# Mutating a nanobody against an Oryza PUM-HD domain-containing protein

The starting design is a 113-residue nanobody (VHH) that sits against a mostly helical surface of a PUM-HD domain-containing protein from Oryza.

Target sequence: MMVMRLKGLMVMMSCQKYGSNVIEKCLTFGSIHDRLVIAADITGAGEDQILMMMMDEHGNYMIQKMLETIADEWVVDLIVTVVNRNFFRLIHNIHGRHVLARLQIMLAARERRRLLALLTPPLDYMG

Starting nanobody: DVQLVESGGGLVQPGGSLRLSCAASESSFSSDSWAWYRQGPGEQRELVAVISTRGKPTYADSVKGRFTISRDNAKNMVYLLMSNLRPEDTAVYYCNRPGNNPWGQGTQVTVSS

Numbering is sequential along each chain and follows no antibody scheme. All structures here are modelled, and each effect on binding is a computational judgement, not a measurement.

Binder Ser33, Leu47, Val50 and Pro98 gather around target Trp74, with framework Leu47 also covering target Leu36 and Ala40. CDR2 faces the target's acidic Asp72, Glu73 and Asp77, while CDR1 reaches Asp77 and Thr81. In CDR3, Arg97 forms a salt bridge with target Glu47, and Gly99 pairs with the target backbone.

## Step 1: D32Y

If D32Y is introduced, binding is predicted to weaken. In the parent, CDR1 Asp32 hydrogen-bonds to target Thr81. Tyrosine replaces that short carboxylate with a bulky ring, and the variant has no reliable pose in which to read new contacts. The starting design remains the parent.

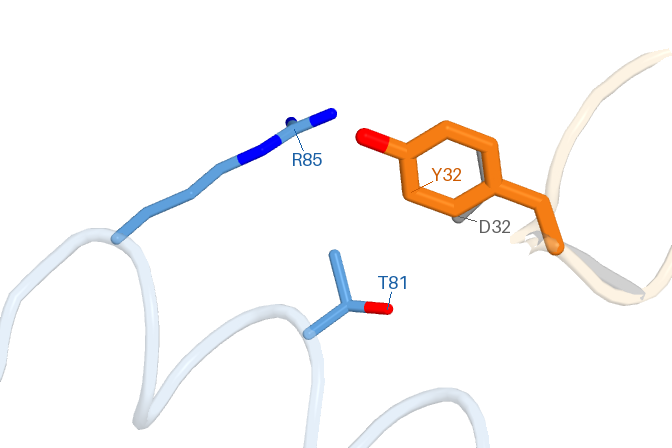
D32Y laid onto the parent's pose near target Thr81 and Arg85, with the old side chain gray, the new one orange and target residues blue. Here and below, any dashes link polar atoms that lie close in one sampled model; the discussion ignores those that don't recur across predictions.

## Step 2: T58H/R97S

What T58H/R97S does to predicted binding is reduce it. Binder Thr58 in CDR2 hydrogen-bonds to target Asp72, and binder Arg97 pairs with target Glu47, though it also lies near the positive Arg85. The variant cannot be placed with confidence. Serine cannot keep the salt bridge, which may matter, but either mutation could be responsible.

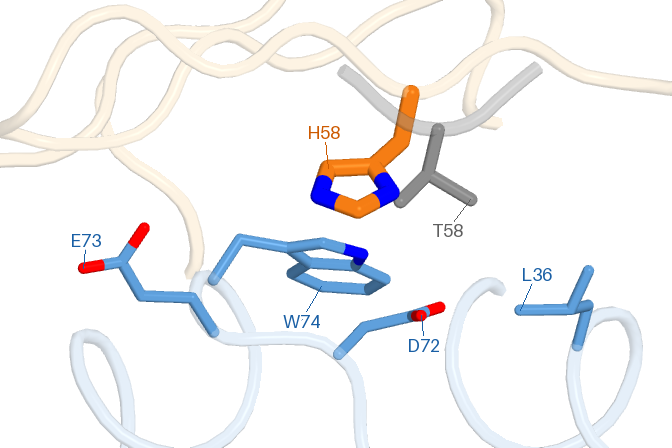
T58H beside target Leu36, Asp72, Glu73 and Trp74.

## Step 3: S31N/G99D

Expected effect on affinity, S31N/G99D: strongly detrimental. CDR1 Ser31 only grazes target Thr81, whereas binder Gly99 makes main-chain hydrogen bonds with target Thr43 and Glu47. No convincing pose emerges afterward. Aspartate may crowd this close backbone approach and bring negative charge toward Glu47, although it is not tested alone.

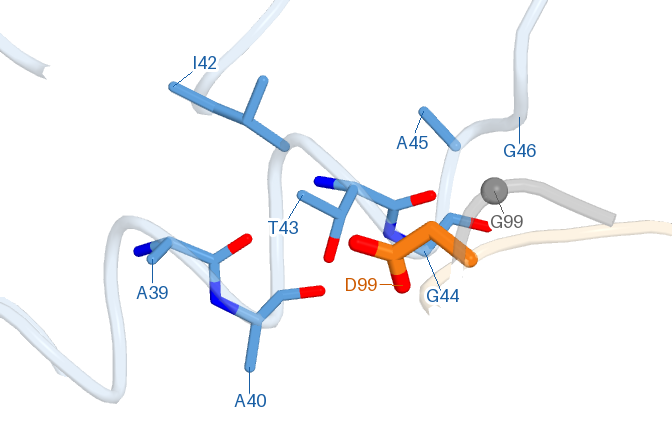
G99D laid onto the parent's pose, near target Thr43, Gly44, Ala45 and Gly46.

## Step 4: P98W/N101W

With P98W/N101W in the binder, modelled binding weakens sharply. In the parent's CDR3, Pro98 rests against target Trp74, and Asn101 just brushes target Ala45 and Gly46. The variant's placement is uncertain. Tryptophan offers plenty of hydrophobic surface, but two indoles may be more than this loop can accommodate.

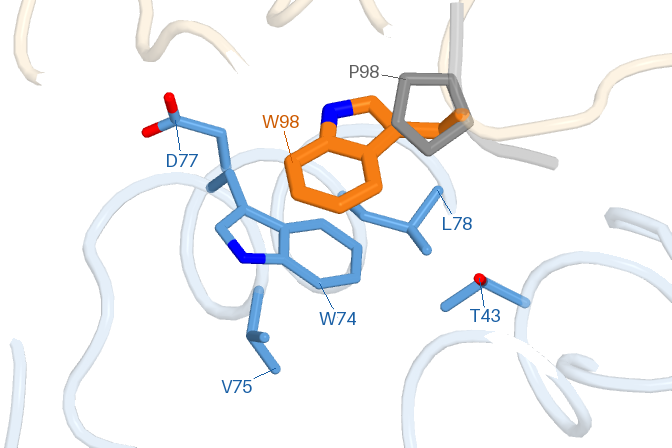
P98W laid onto the parent's pose, near target Thr43, Trp74 and Leu78.

## Step 5: R97F/G99S

Relative to the parent, R97F/G99S greatly reduces predicted binding. Phenylalanine removes the charge that binder Arg97 offers target Glu47, and serine adds a side chain where binder Gly99 meets the target backbone. Either could unseat CDR3, but there is no dependable pose to show which.

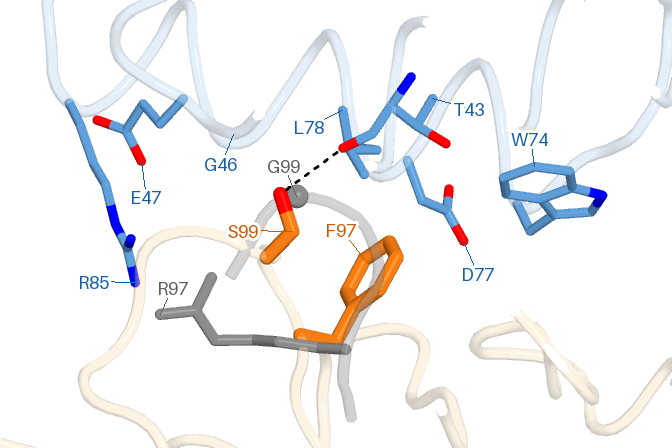
R97F/G99S with target residues including Thr43, Glu47 and Arg85.

## Step 6: S52R

Computed effect on affinity, S52R: strongly detrimental. CDR2 Ser52 lies against target Glu73 and hydrogen-bonds to it. Arginine complements that acid in charge, yet the variant finds no settled position. The likely lesson is that a site suited to a short hydroxyl has little room for a long side chain.

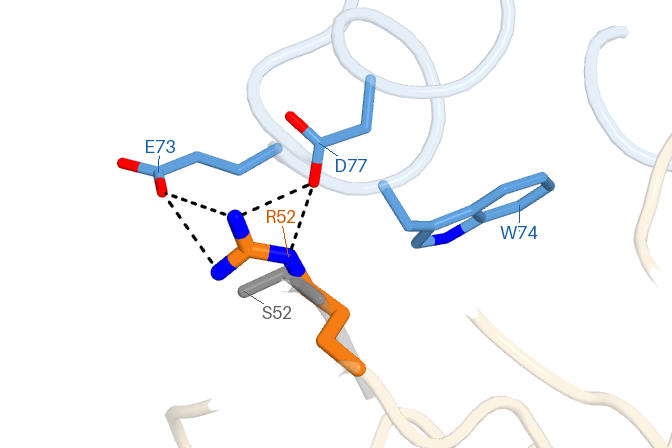
S52R beside target Glu73, Trp74 and Asp77.

## Step 7: V50L

If V50L is introduced, binding is expected to weaken. Binder Val50, at the start of CDR2, touches target Trp74. Leucine keeps the hydrophobic character but reaches farther, and the complex no longer models confidently. The extra length may interfere with seating the indole.

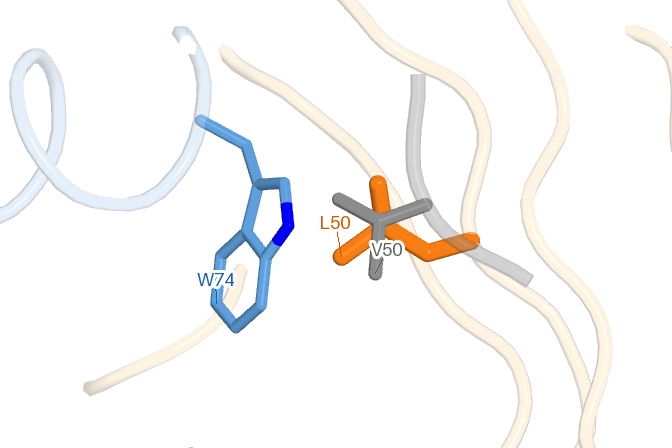
V50L next to target Trp74.

## Step 8: V50P

What V50P does to predicted binding is improve it. Binder Pro50 keeps valine's contact with target Trp74, while binder Ser33 trades its hydrogen bond to target Asp77 for a packing contact. Proline's compact ring often sits well against aromatic faces, which may explain the gain. V50P becomes the parent.

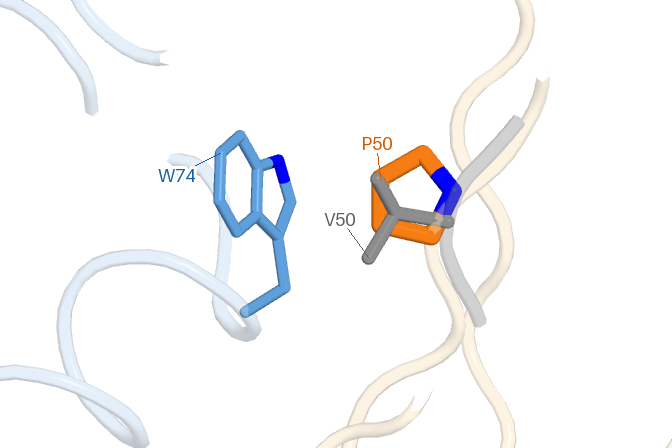
V50P next to target Trp74.

## Step 9: P98I/G99L

Expected effect on affinity, P98I/G99L: detrimental. Binder Ile98 keeps the contact with target Trp74 and adds Thr43. Binder Leu99 reaches target Leu78 and Thr81, but glycine's backbone bond to Glu47 is gone. In CDR1, Asp32 loses its bond to target Thr81, and Ser33 regains its Asp77 hydrogen bond but stops packing against Trp74 and Asp77. The added hydrophobic contact apparently does not repay these losses.

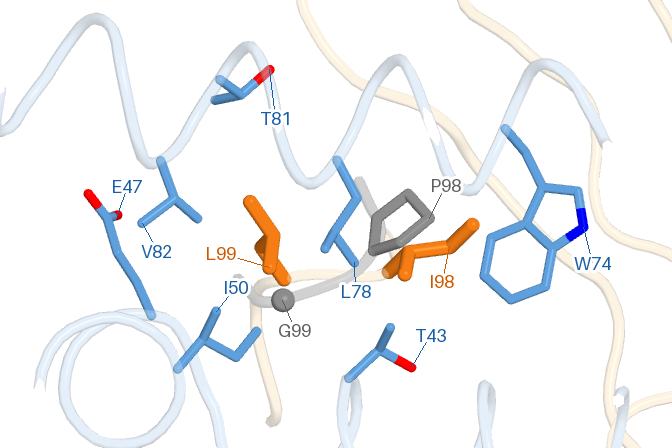
P98I/G99L among target Thr43, Glu47, Trp74, Leu78 and Thr81.

## Step 10: P50I

Introducing P50I is predicted to weaken binding substantially. Binder Pro50 sits against target Trp74, and with isoleucine there the pose becomes unreliable. Together with the leucine result, this suggests a size limit: valine and proline fit, while the larger aliphatic side chains do not.

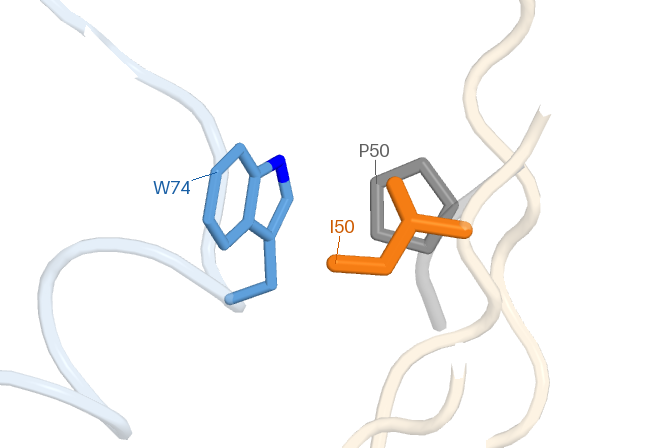
P50I next to target Trp74.

## Step 11: S52N/R54E

Against the parent, S52N/R54E greatly reduces computed binding. Binder Asn52 touches target Trp74 instead of bonding to Glu73. Binder Glu54 removes a positive charge near target Arg110 and Arg114, but turns the Glu73 salt bridge into a meeting of like charges. Binder Thr53 also loses its hydrogen bonds to target Asp77. New bonds from binder Ser33 to Asp77 and binder Tyr37 to target Thr43 seem too little to offset the disruption of CDR2.

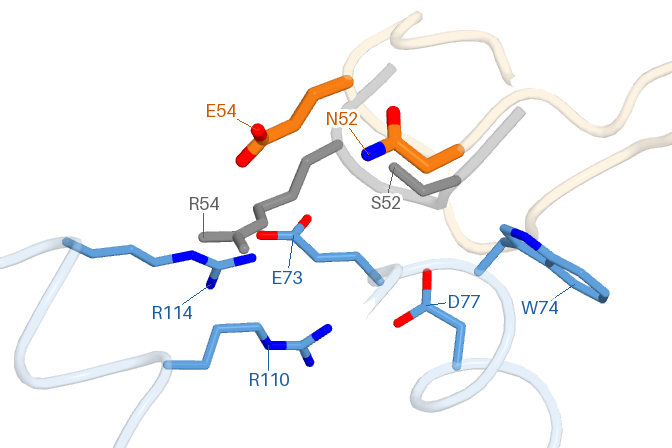
S52N/R54E with target Glu73, Trp74, Asp77, Arg110 and Arg114.

## Step 12: S52K/K56R

Predicted effect on affinity, S52K/K56R: strongly detrimental. Binder Ser52 and Lys56 both contact target Glu73 in the parent, and the variant has no trustworthy placement. K56R preserves charge, while S52K echoes the long cation of S52R. Crowding at position 52 is therefore the likelier cause, though the pair does not isolate it.

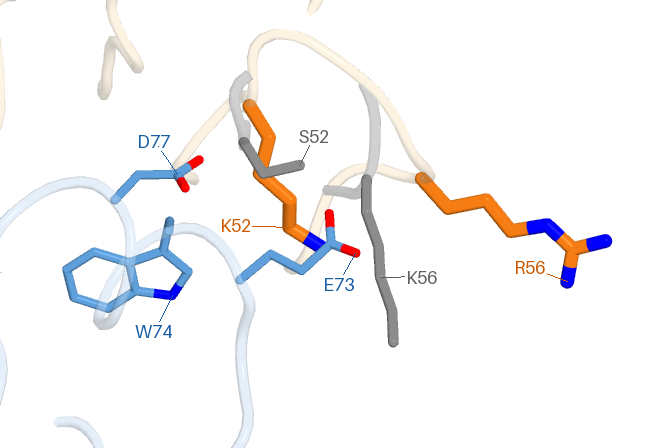
S52K/K56R beside target Glu73, Trp74 and Asp77.

## Step 13: S52N/T53R

If S52N/T53R is introduced, modelled binding weakens. Binder Asn52 keeps a hydrogen bond to target Glu73 but loses serine's packing. Binder Arg53 forms a salt bridge with target Asp77 in place of threonine's packing and its backbone and side-chain hydrogen bonds. In CDR1, Ser33 regains its bond to Asp77 and Asp32 loses its bond to target Thr81. A flexible charge pair may be a poor exchange for a close hydrogen-bonded fit.

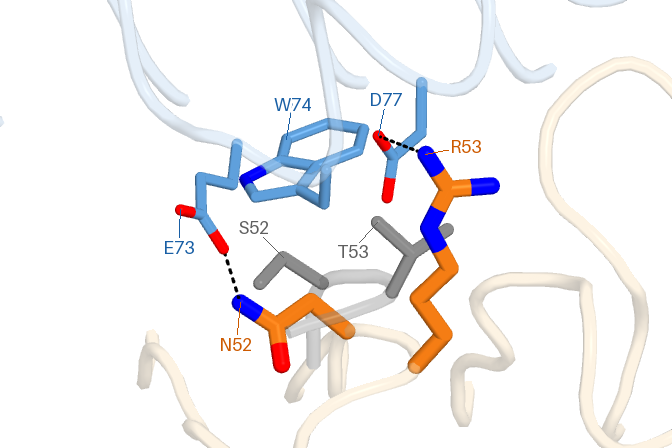
S52N/T53R beside target Glu73, Trp74 and Asp77.

## Step 14: S33E

What S33E does to predicted binding is reduce it sharply. CDR1 Ser33 nestles against target Trp74 and Asp77. Glutamate would put a longer, negative side chain beside that aspartate, so both crowding and repulsion are plausible. The variant's pose is too uncertain to tell them apart.

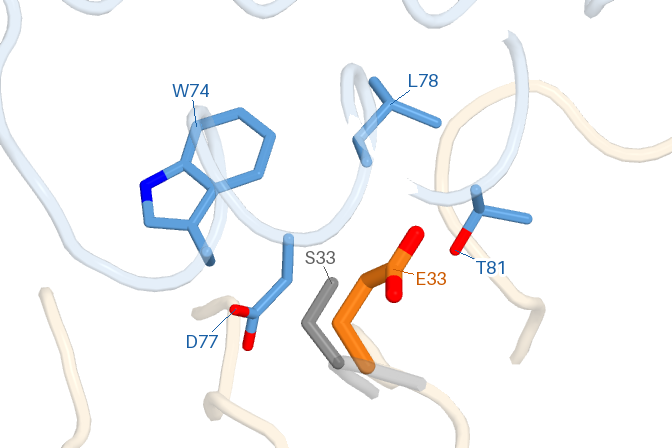
S33E with target Trp74, Asp77, Leu78 and Thr81.

## Step 15: D32Y/P98V

Computed effect on affinity, D32Y/P98V: beneficial. Binder Tyr32 gives up aspartate's bond to target Thr81, lies along Thr81 and Arg85, and hydrogen-bonds to Arg85. Binder Val98 keeps the contact with target Trp74 and extends to Leu78. Binder Ser33 returns to hydrogen-bonding target Asp77, and framework Gln44 meets target Lys7.

D32Y alone is unfavorable in the starting design, so the tyrosine may depend on Pro50 or Val98, or valine may supply the gain. The parent is now D32Y/V50P/P98V.

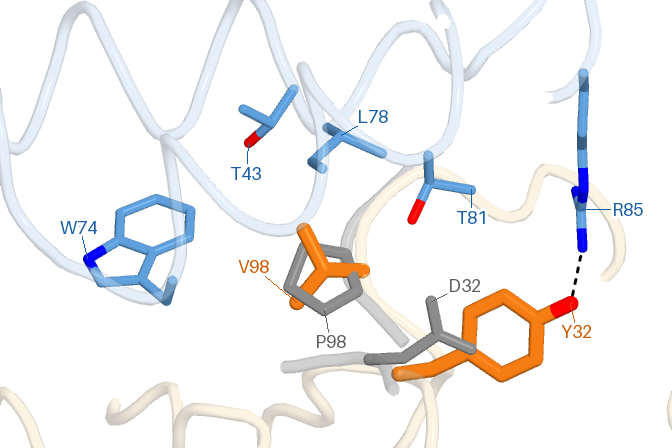
D32Y/P98V with target Thr43, Trp74, Leu78, Thr81 and Arg85.

## Step 16: T53S/N101V

With T53S/N101V added, binding is predicted to improve. Binder Ser53 sheds threonine's packing against target Asp77 but retains the backbone and side-chain hydrogen bonds. Binder Val101, like the asparagine, only skims target Ala45 and Gly46. Nearby, binder Ser33 gains a hydrogen bond to the backbone of target Trp74, and binder Ser52 now touches that residue too. Removing a methyl group may let CDR2 settle closer, but neither mutation is tested alone. Both carry forward.

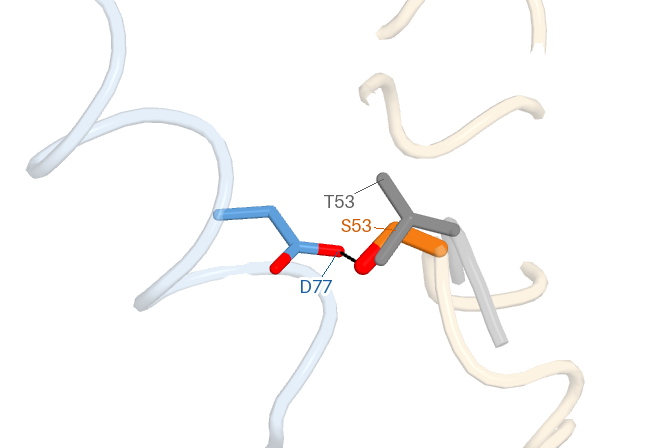
T53S next to target Asp77.

## Step 17: G99R/V101I

Relative to the parent, G99R/V101I greatly reduces expected binding. Binder Gly99 bonds to the backbone of target Glu47, while binder Val101 is at the fringe of the interface. The variant yields no credible pose. Arginine could in principle pair with Glu47, but the result fits the earlier suggestion that a side chain at position 99 disturbs the backbone contact.

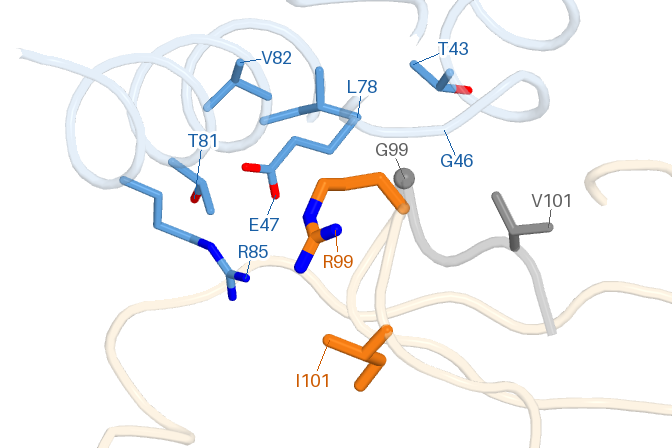
G99R/V101I with target residues including Thr43, Glu47, Leu78 and Arg85.

## The final design: D32Y/V50P/T53S/P98V/N101V

The best design is the one from step 16, with a confidently modelled interface and predicted binding far better than at the start.

Final nanobody: DVQLVESGGGLVQPGGSLRLSCAASESSFSSYSWAWYRQGPGEQRELVAPISSRGKPTYADSVKGRFTISRDNAKNMVYLLMSNLRPEDTAVYYCNRVGNVPWGQGTQVTVSS

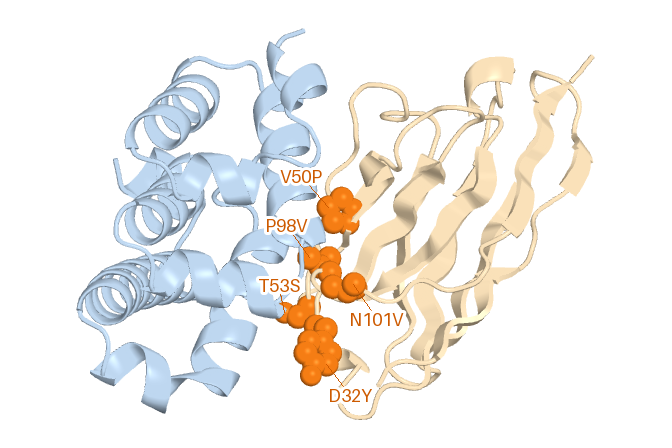
The whole final complex, with the target pale blue, the binder pale orange and side chains that differ from the start as orange spheres.

## What this target wants from a binder

The predictions favor a snug nonpolar surround for target Trp74, supplied by binder Leu47, Pro50 and Val98. At position 50, proline does better than valine, and leucine and isoleucine are disfavored. Binder Tyr32 can cover target Thr81 and Arg85, although it appears in an improved design only alongside Pro50 and Val98.

Against target Glu73 and Asp77, the favored side chains are small hydrogen-bonders: serines at binder positions 33, 52 and 53. The acidity of this patch is a poor guide by itself, since every variant with arginine or lysine at 52 or 53 loses predicted affinity. The retained positive charges lie at other positions. Binder Lys56 rests against Glu73, binder Arg54 pairs with target Glu111 in the final model, and binder Arg97 pairs with target Glu47.

At binder position 99, the predictions favor glycine, bonded backbone to backbone with Glu47. Every variant replacing it fares worse, though each also carries a second mutation. They likewise argue against glutamate at binder position 33 and, on the evidence of paired mutations, against glutamate at 54, losing Arg97 or loading CDR3 with tryptophans.